A two-helix minibinder against an archaeal release factor glutamine methyltransferase

A phenylalanine on one of the target's helices is the landmark of this site, its ring flanked by other aromatic side chains, with glutamate-bearing strands and several loops nearby. The target is an archaeal release factor glutamine methyltransferase, or possibly one domain of it, and the binder has 66 residues. All structures and binding effects described here are computed, and none has been measured.

Target sequence: MVYEASEDSFLLQKWVERLCPGKSVLDMGTGTGIQAVAAAKSGARRVVGLDIDKNAIEQASIAAKLKGVNVDFRVSDLFSGLFEGETFDIIIFNPPYLPADERLQGDIDLTGGETGNELTIRFLKEAKKFLTRSGFLLVICSSISNPFGTFNEAKNMGYEYEILEELGLALETLYCVKFTSIRA

Starting binder: MRKVTKEDLDKAEKEHRKSYFYTRRLIRKYGKSKDPKHKALIAKATARTRALNKKYVRLFKRYEAQ

Computed backbone of the complex, before any changes:
């Protein structure tokens, strides 16, 4: 039995379609552009898709063109491709943790000292300044990537979290989580 | 009743994660094998990983509720 990455995408897409109408949206780690295209088709006001992989950006741009939607795709290491002062109502992140993904299979770090959520923690730290006043993060977390540790770190950074949906899979549990920044 | 600690959650998460990657390696190596011994290894590893996932989820929910 092979875990398919599509389960996390389907879980996330449901919430993207529900929450993104009328919003400015950033799709972090956009991959082939599934969430960015879904946000645009659902009536998002503005969509930016970021990925560190140039080939993913090329594929995502083709997909958006074929679907007739306008998405601003950029190659970026997390937020490095954004301009000063850019902000979004919703920032989406589905971190690359899937063992079936070829990018992960040969190089998965299985050390007991690694929490498995380091990229997500970095994302949470950096995301605050790119949120509008009422903005929030929409993040997939897996039971194999220390979600409790992530939630605790987010609280220390001044976020509240809400688990929107839990999806039990054969070997892991996925959480679709909303993080809201507490602002003075 | 005894409180669930952060250390309890960390331990359960680590056990689940280690079992998960072990199971994935077995599936990668033997998933297309018709050898009953390989199928049994995968089934046993899958069952253990599923049990560890459920344990972690239960502990997390108890921690949240307290």
């Amino acid at each position: 039995m092979v875990y398919e990455a599509s389960e996390d995408s389907f879980l996330l897409q449901k919430w993207v379609e529900r929450l993104c109408p009328g919003k400015s949206v950033l799709d972090m780690g956009t991959g082939t552009g599934i969430q960015a295209v879904a946000a645009a088709k659902s009536g998002a006001r503005r969509v930016v898709g970021l990925d560190i992989d140039k080939n993913a950006i090329e594929q995502a741009s083709i997909a958006a063109k074929l679907k007739g939607v306008n998405v601003d795709f950029r190659v970026s290491d997390l937020f490095s491709g954004l301009f000063e002062g850019e902000t979004f109502d919703i920032i989406i992140f589905n971190p690359p943790y899937l063992p079936a993904d070829e990018r992960l299979q040969g190089d998965i770090d299985l050390t007991g000292g690694e929490t498995g959520n380091e990229l997500t923690i970095r994302f949470l730290k950096e995301a605050k300044k790119f949120l509008t006043r009422s903005g929030f993060l929409l993040v997939i977390c897996s039971s194999i990537s220390n979600p409790f540790g992530t939630f605790n770190e987010a609280k220390n950074m001044g976020y509240e979290y809400e688990i929107l949906e839990e999806l039990g899979l054969a070997l892991e549990t996925l959480y679709c989580v909303k993080f809201t920044s507490i602002r003075a | 009743m005894r409180k669930v600690t952060k250390e309890d959650l960390d331990k359960a998460e680590k056990e689940h994660r280690k079992s998960y990657f072990y199971t994935r390696r077995l599936i990668r190596k033997y998933g297309k094998s018709k050898d009953p011994k390989h199928k049994a290894l995968i089934a046993k590893a899958t069952a253990r990983t599923r049990a560890l996932n459920k344990k972690y989820v239960r502990l997390f929910k108890r921690y949240e509720a307290q």

The landmark is target F148. In the starting model, binder helix 1 runs from it toward the loops bearing target I144 and L171, while helix 2 crosses from L171 toward target E166 and Y161. Each mutant is made from the best design so far, the incumbent, and compared with it. Mutations always name binder residues.

1. F60→H/Y63→F alters helix 2, where F60 rests against target F148, F151 and I163 and Y63 has no lasting contact. Predicted binding is essentially unchanged, and the starting design remains the incumbent. H60 keeps only F151, while F63 reaches F148. The new ring contact may offset what the smaller, more polar histidine gives up, or neither change may matter much.

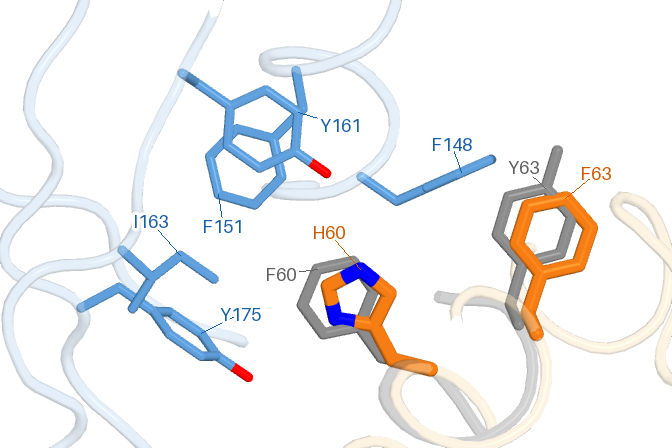
F60→H/Y63→F beside target F148, F151 and I163, with old side chains in gray, new ones in orange and target residues in blue. In every panel, a dashed line is a polar contact in that particular model; only those that persist from model to model count as bonds in the text.

2. R24→G/R50→Y replaces a helix 1 arginine that lies against target Y3 and a helix 2 arginine that grazes target A170. The pair is predicted to weaken binding and is discarded. Y50 settles on A170, but G24 touches nothing steadily. Binder T23 and T46 also leave target L171, and binder N53 loses its hydrogen bond to target S143. Glycine's poor helix propensity could loosen this region, though the new tyrosine may share responsibility.

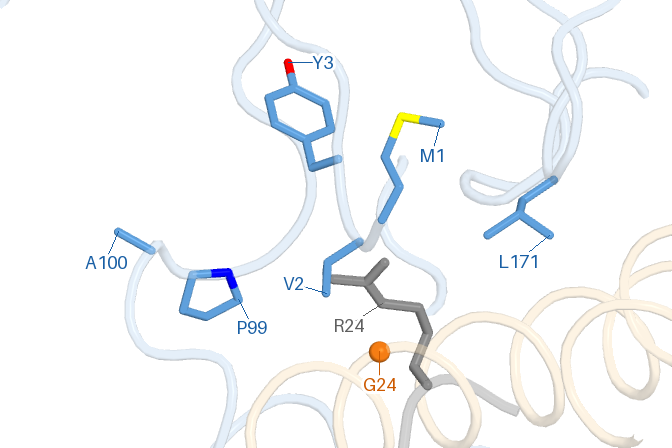
R24→G, shown with target V2, Y3 and L171.

3. H16→N/F60→L changes both helices. H16 contacts target S143 and E172 and hydrogen-bonds to the backbone of L171, while F60 sits on the aromatic patch around F148. The models give about the same binding, so the incumbent stays. N16 only brushes target S143 and I144, L60 retains F148 alone, and binder F21 picks up I144. The full contacts of the two original rings appear dispensable.

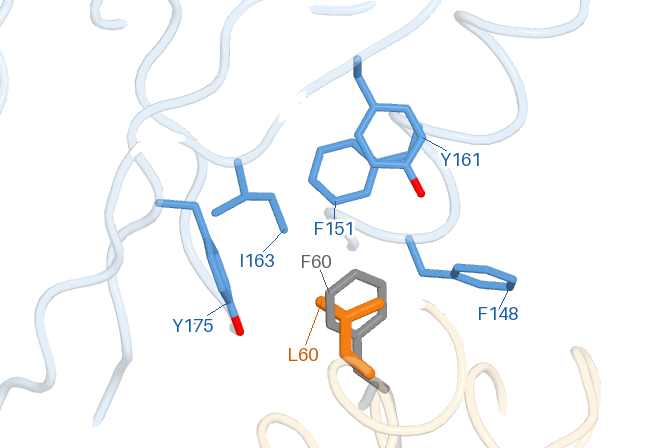
F60→L near target F148, F151 and I163.

4. In F60→Y/E64→G, the phenylalanine on target F148, F151 and I163 gains a hydroxyl, and the glutamate that hydrogen-bonds to target Y161 loses its side chain. Binding is predicted to weaken, and neither mutation is kept. Y60 holds F148 and F151 but not I163, and G64 offers Y161 nothing. The missing hydrogen bond is a plausible cause, as is a hydroxyl poorly suited to this largely nonpolar patch.

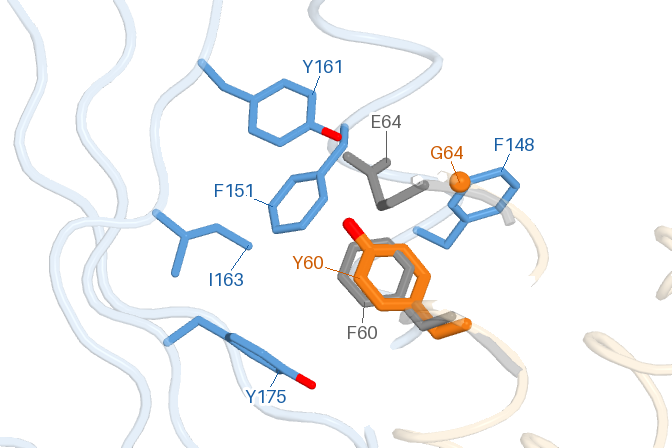
F60→Y/E64→G with target F148, F151, Y161 and I163.

5. F60→L/K61→R again replaces the ring on the aromatic patch, along with the lysine that forms a salt bridge to target E166. This mutant is predicted to strengthen binding and becomes the incumbent. L60 lies against target F148 and Y175, R61 preserves the salt bridge, and binder E64 now also leans on Y161. Leucine may fit more easily among the rings, and arginine's guanidinium can engage a carboxylate broadly. Since L60 brought no gain in mutant 3, arginine or the combination may be responsible.

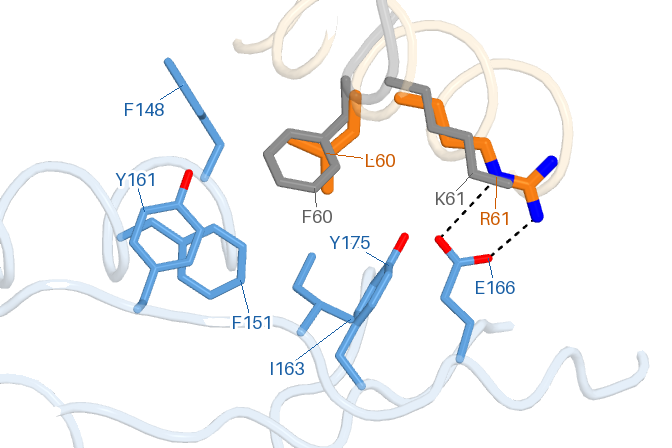
F60→L/K61→R among target F148, E166 and Y175.

6. K6→V/Y20→L involves two helix 1 residues. K6 lies along target F148, and Y20 contacts target I144, L171 and E172, with a hydrogen bond to the last. The change is predicted to weaken binding severely and is dropped. No reliable pose emerges, so new contacts cannot be described. Leucine lacks both the flat ring and the hydroxyl of tyrosine, which makes position 20 the main suspect, although valine is also a poor helix former.

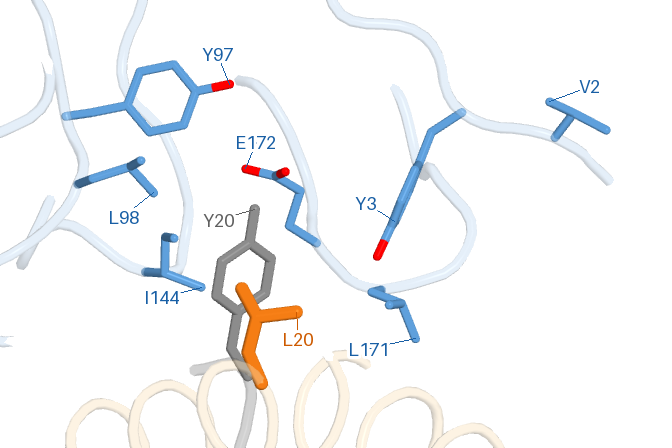
Y20→L, drawn with target I144, L171 and E172.

7. L9→V/H16→L shortens a leucine resting on target F148 and replaces the histidine that touches target S143, I144 and E172 and bonds to the L171 backbone. Weaker binding is predicted, leaving the incumbent in place. V9 still meets F148, and L16 meets S143 and I144 without the hydrogen bond. Binder E13 loses its bond to the target N146 backbone, and Y20 its packing on E172. Because N16 was tolerated without the L171 bond, a better explanation may be leucine's nonpolar bulk beside polar groups, or the branched valine in the helix.

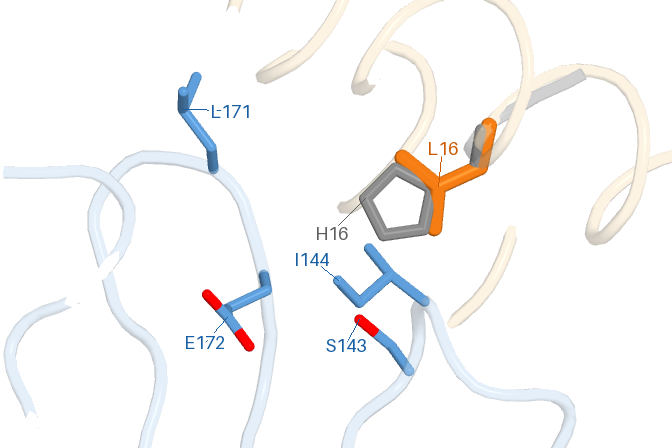
H16→L next to target S143, I144, L171 and E172.

8. R17→K/F21→Y exchanges an arginine that, in the incumbent, only skims target T115 and I144, and a phenylalanine that contacts target P99, L110 and I144. These mutations are predicted to weaken binding and are not retained. K17 hydrogen-bonds to the T115 backbone, while Y21 trades the old partners for target L104. The hydroxyl may be unwelcome on that nonpolar surface, but the lysine's effect cannot be separated from it.

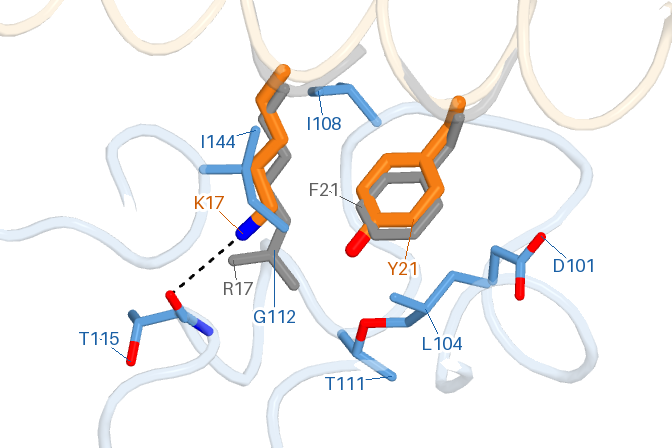
R17→K/F21→Y with target L104, T115 and I144.

9. K6→Q/F21→M removes the charge of the lysine on target F148 and the ring on target P99, L110 and I144. Predicted binding holds level, and the incumbent is unchanged. Q6 still lies on F148, and M21 finds target L98 and I108. Position 6 apparently needs no charge, which adds to the suspicion that Y20→L drove the loss in mutant 6.

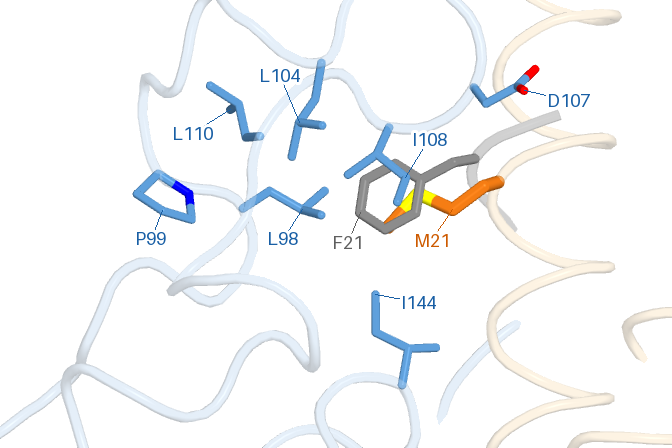
F21→M amid target L98, P99, I108, L110 and I144.

10. F21→L/R24→K replaces the same phenylalanine and an arginine that now rests on target V2. The calculation finds little difference in binding, so the mutant is set aside. L21 makes only glancing contact with target A100 and I108, and K24 with L171, while binder H16 gains a hydrogen bond to S143. Tolerance of so slight a contact at 24 suggests that mutant 2 suffered from glycine itself or from Y50.

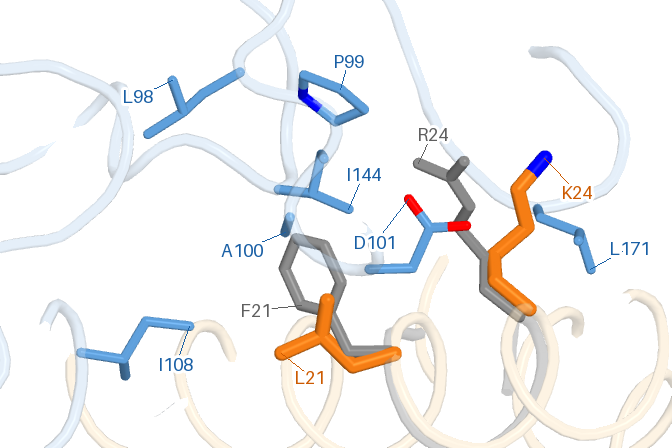
F21→L/R24→K near target A100, I108 and L171.

11. With F21→I/Y22→R, the ring on target P99, L110 and I144 changes along with a neighbor that has no stable target contact. Binding is again predicted to stay much the same, and the incumbent stands. Neither new side chain touches the target consistently. Packing at 21 therefore seems to contribute little, so mutant 8 probably reflects something other than the loss of those contacts.

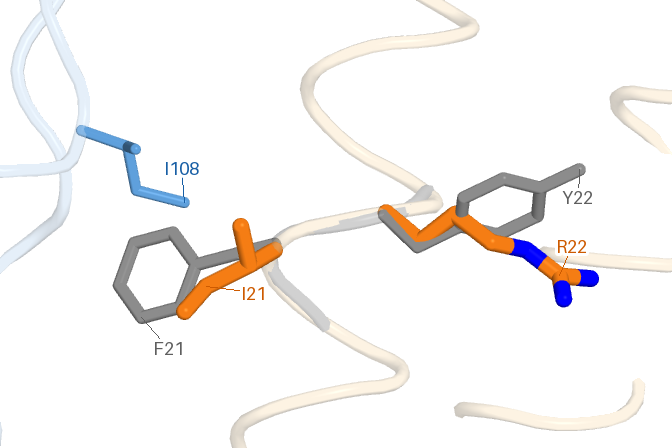
F21→I/Y22→R with target I108, the old binder laid onto the new pose.

12. Y20→F/L60→Q removes the hydroxyl that bonds to target E172 and puts an amide in place of the leucine on target F148 and Y175. The result is predicted to weaken binding greatly, and it is discarded. F20 keeps I144, L171 and E172 and adds target Y97, but cannot make the hydrogen bond. Q60 leaves F148 and scarcely reaches I163 and Y175. Both mutants lacking the Y20 hydroxyl fare very poorly, which points to that bond, though the lost packing at 60 may also count.

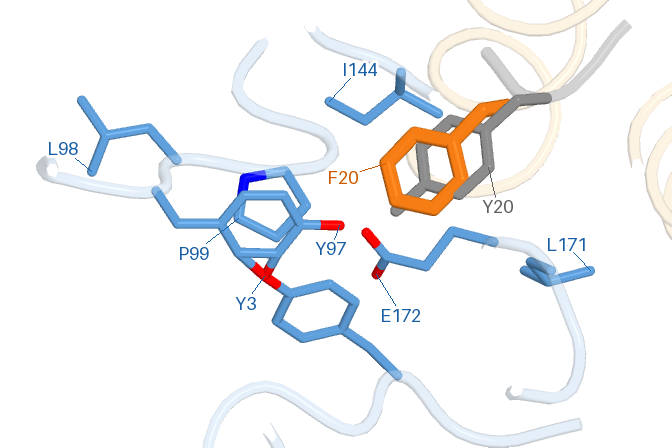
Y20→F, shown with target Y97, I144, L171 and E172.

13. E13→F/H16→N replaces a glutamate that lies on target N146 and bonds to its backbone, together with the histidine bonded to the L171 backbone. The pair is predicted to strengthen binding, and this mutant takes over as incumbent. F13 spreads across target T115, I144, S145 and N146, whereas N16 just brushes S143 and I144. Binder R17 gains a hydrogen bond to the I144 backbone, and N53 regains S143 while losing the E172 backbone. A broad ring covering these loops is the likely benefit, since N16 gave no gain in mutant 3, but F13 is never tested alone.

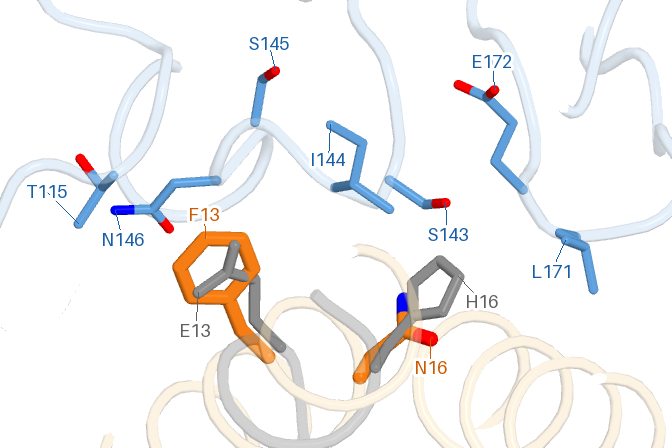
E13→F/H16→N against target T115, S143, I144, S145 and N146.

14. V57→Y/L60→Y enlarges two helix 2 residues, the valine on target T173 and the leucine on target F148 and Y175. Together they are predicted to weaken binding, so the incumbent remains. Y57 hydrogen-bonds to target E166 and Y60 to target Y161, and binder E64 forms a salt bridge with target K155. The pose shifts, however, taking binder K6 and L9 off F148 and ending N53's packing on E172. The two rings probably gain their local bonds at the expense of the overall fit.

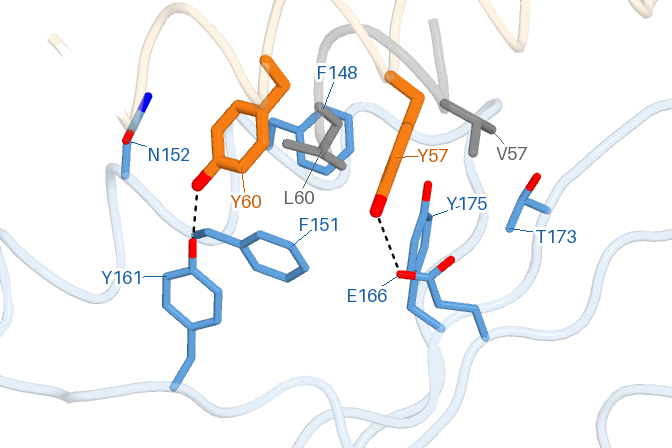
V57→Y/L60→Y with target F148, Y161, E166, T173 and Y175.

15. V57→K/E64→Y changes the valine on target T173 and the glutamate that both leans on and hydrogen-bonds to target Y161. This is predicted to weaken binding sharply, and the mutant is not kept. K57 forms a salt bridge with target E166, already the partner of binder R61, and Y64 turns to F148. The new contacts evidently fail to replace those with T173 and Y161. Every mutant at 57 or 64 does worse, though each changes another residue too.

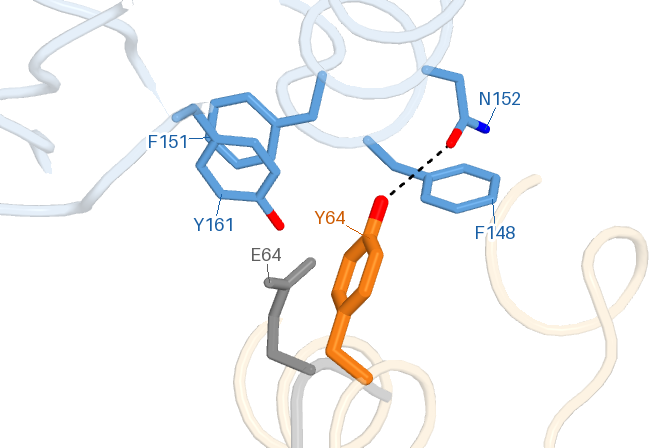
E64→Y beside target F148, F151 and Y161.

The best design is mutant 13, which carries E13→F/H16→N/F60→L/K61→R. It is predicted to bind far more strongly than the starting design, with a confidently modelled interface.

Final binder: MRKVTKEDLDKAFKENRKSYFYTRRLIRKYGKSKDPKHKALIAKATARTRALNKKYVRLLRRYEAQ

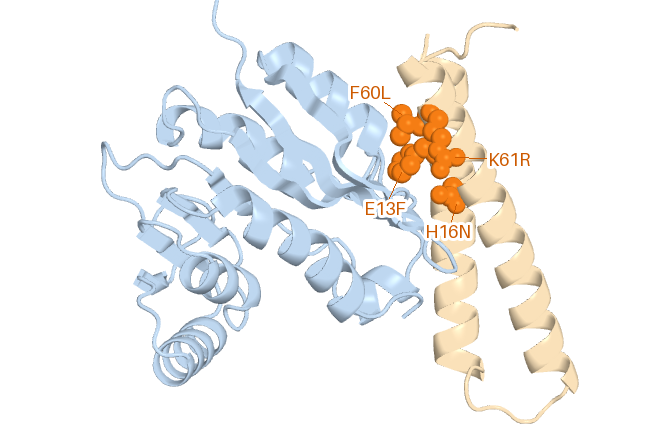
The final complex, with the target in pale blue, the binder in pale orange and side chains that differ from the start as orange spheres.

On helix 1, the predictions favor a tyrosine at 20, its ring against target I144 and L171 and its hydroxyl bonded to E172. They also favor phenylalanine at 13, covering T115 and the I144 to N146 loop, paired with a small polar residue at 16. Positions 21 and 24 are more permissive, accepting several nonpolar side chains and either basic one, respectively.

On helix 2, they favor compact valine at 57 on target T173, leucine at 60 on F148 and Y175, arginine at 61 opposite E166, and glutamate at 64 bonded to Y161. Binder K6, L9, Y56 and Y63 also surround F148. The hydrogen bonds from binder N53 to S143 and T173, and the salt bridge from binder R28 to target D101, are present in the final model but untested by mutation.

With the caution that all mutations came in pairs, the predictions argue against removing the hydroxyl at 20, introducing glycine into the helices, placing long or bulky side chains at 57, using tyrosine or glutamine at 60, and giving up the glutamate at 64.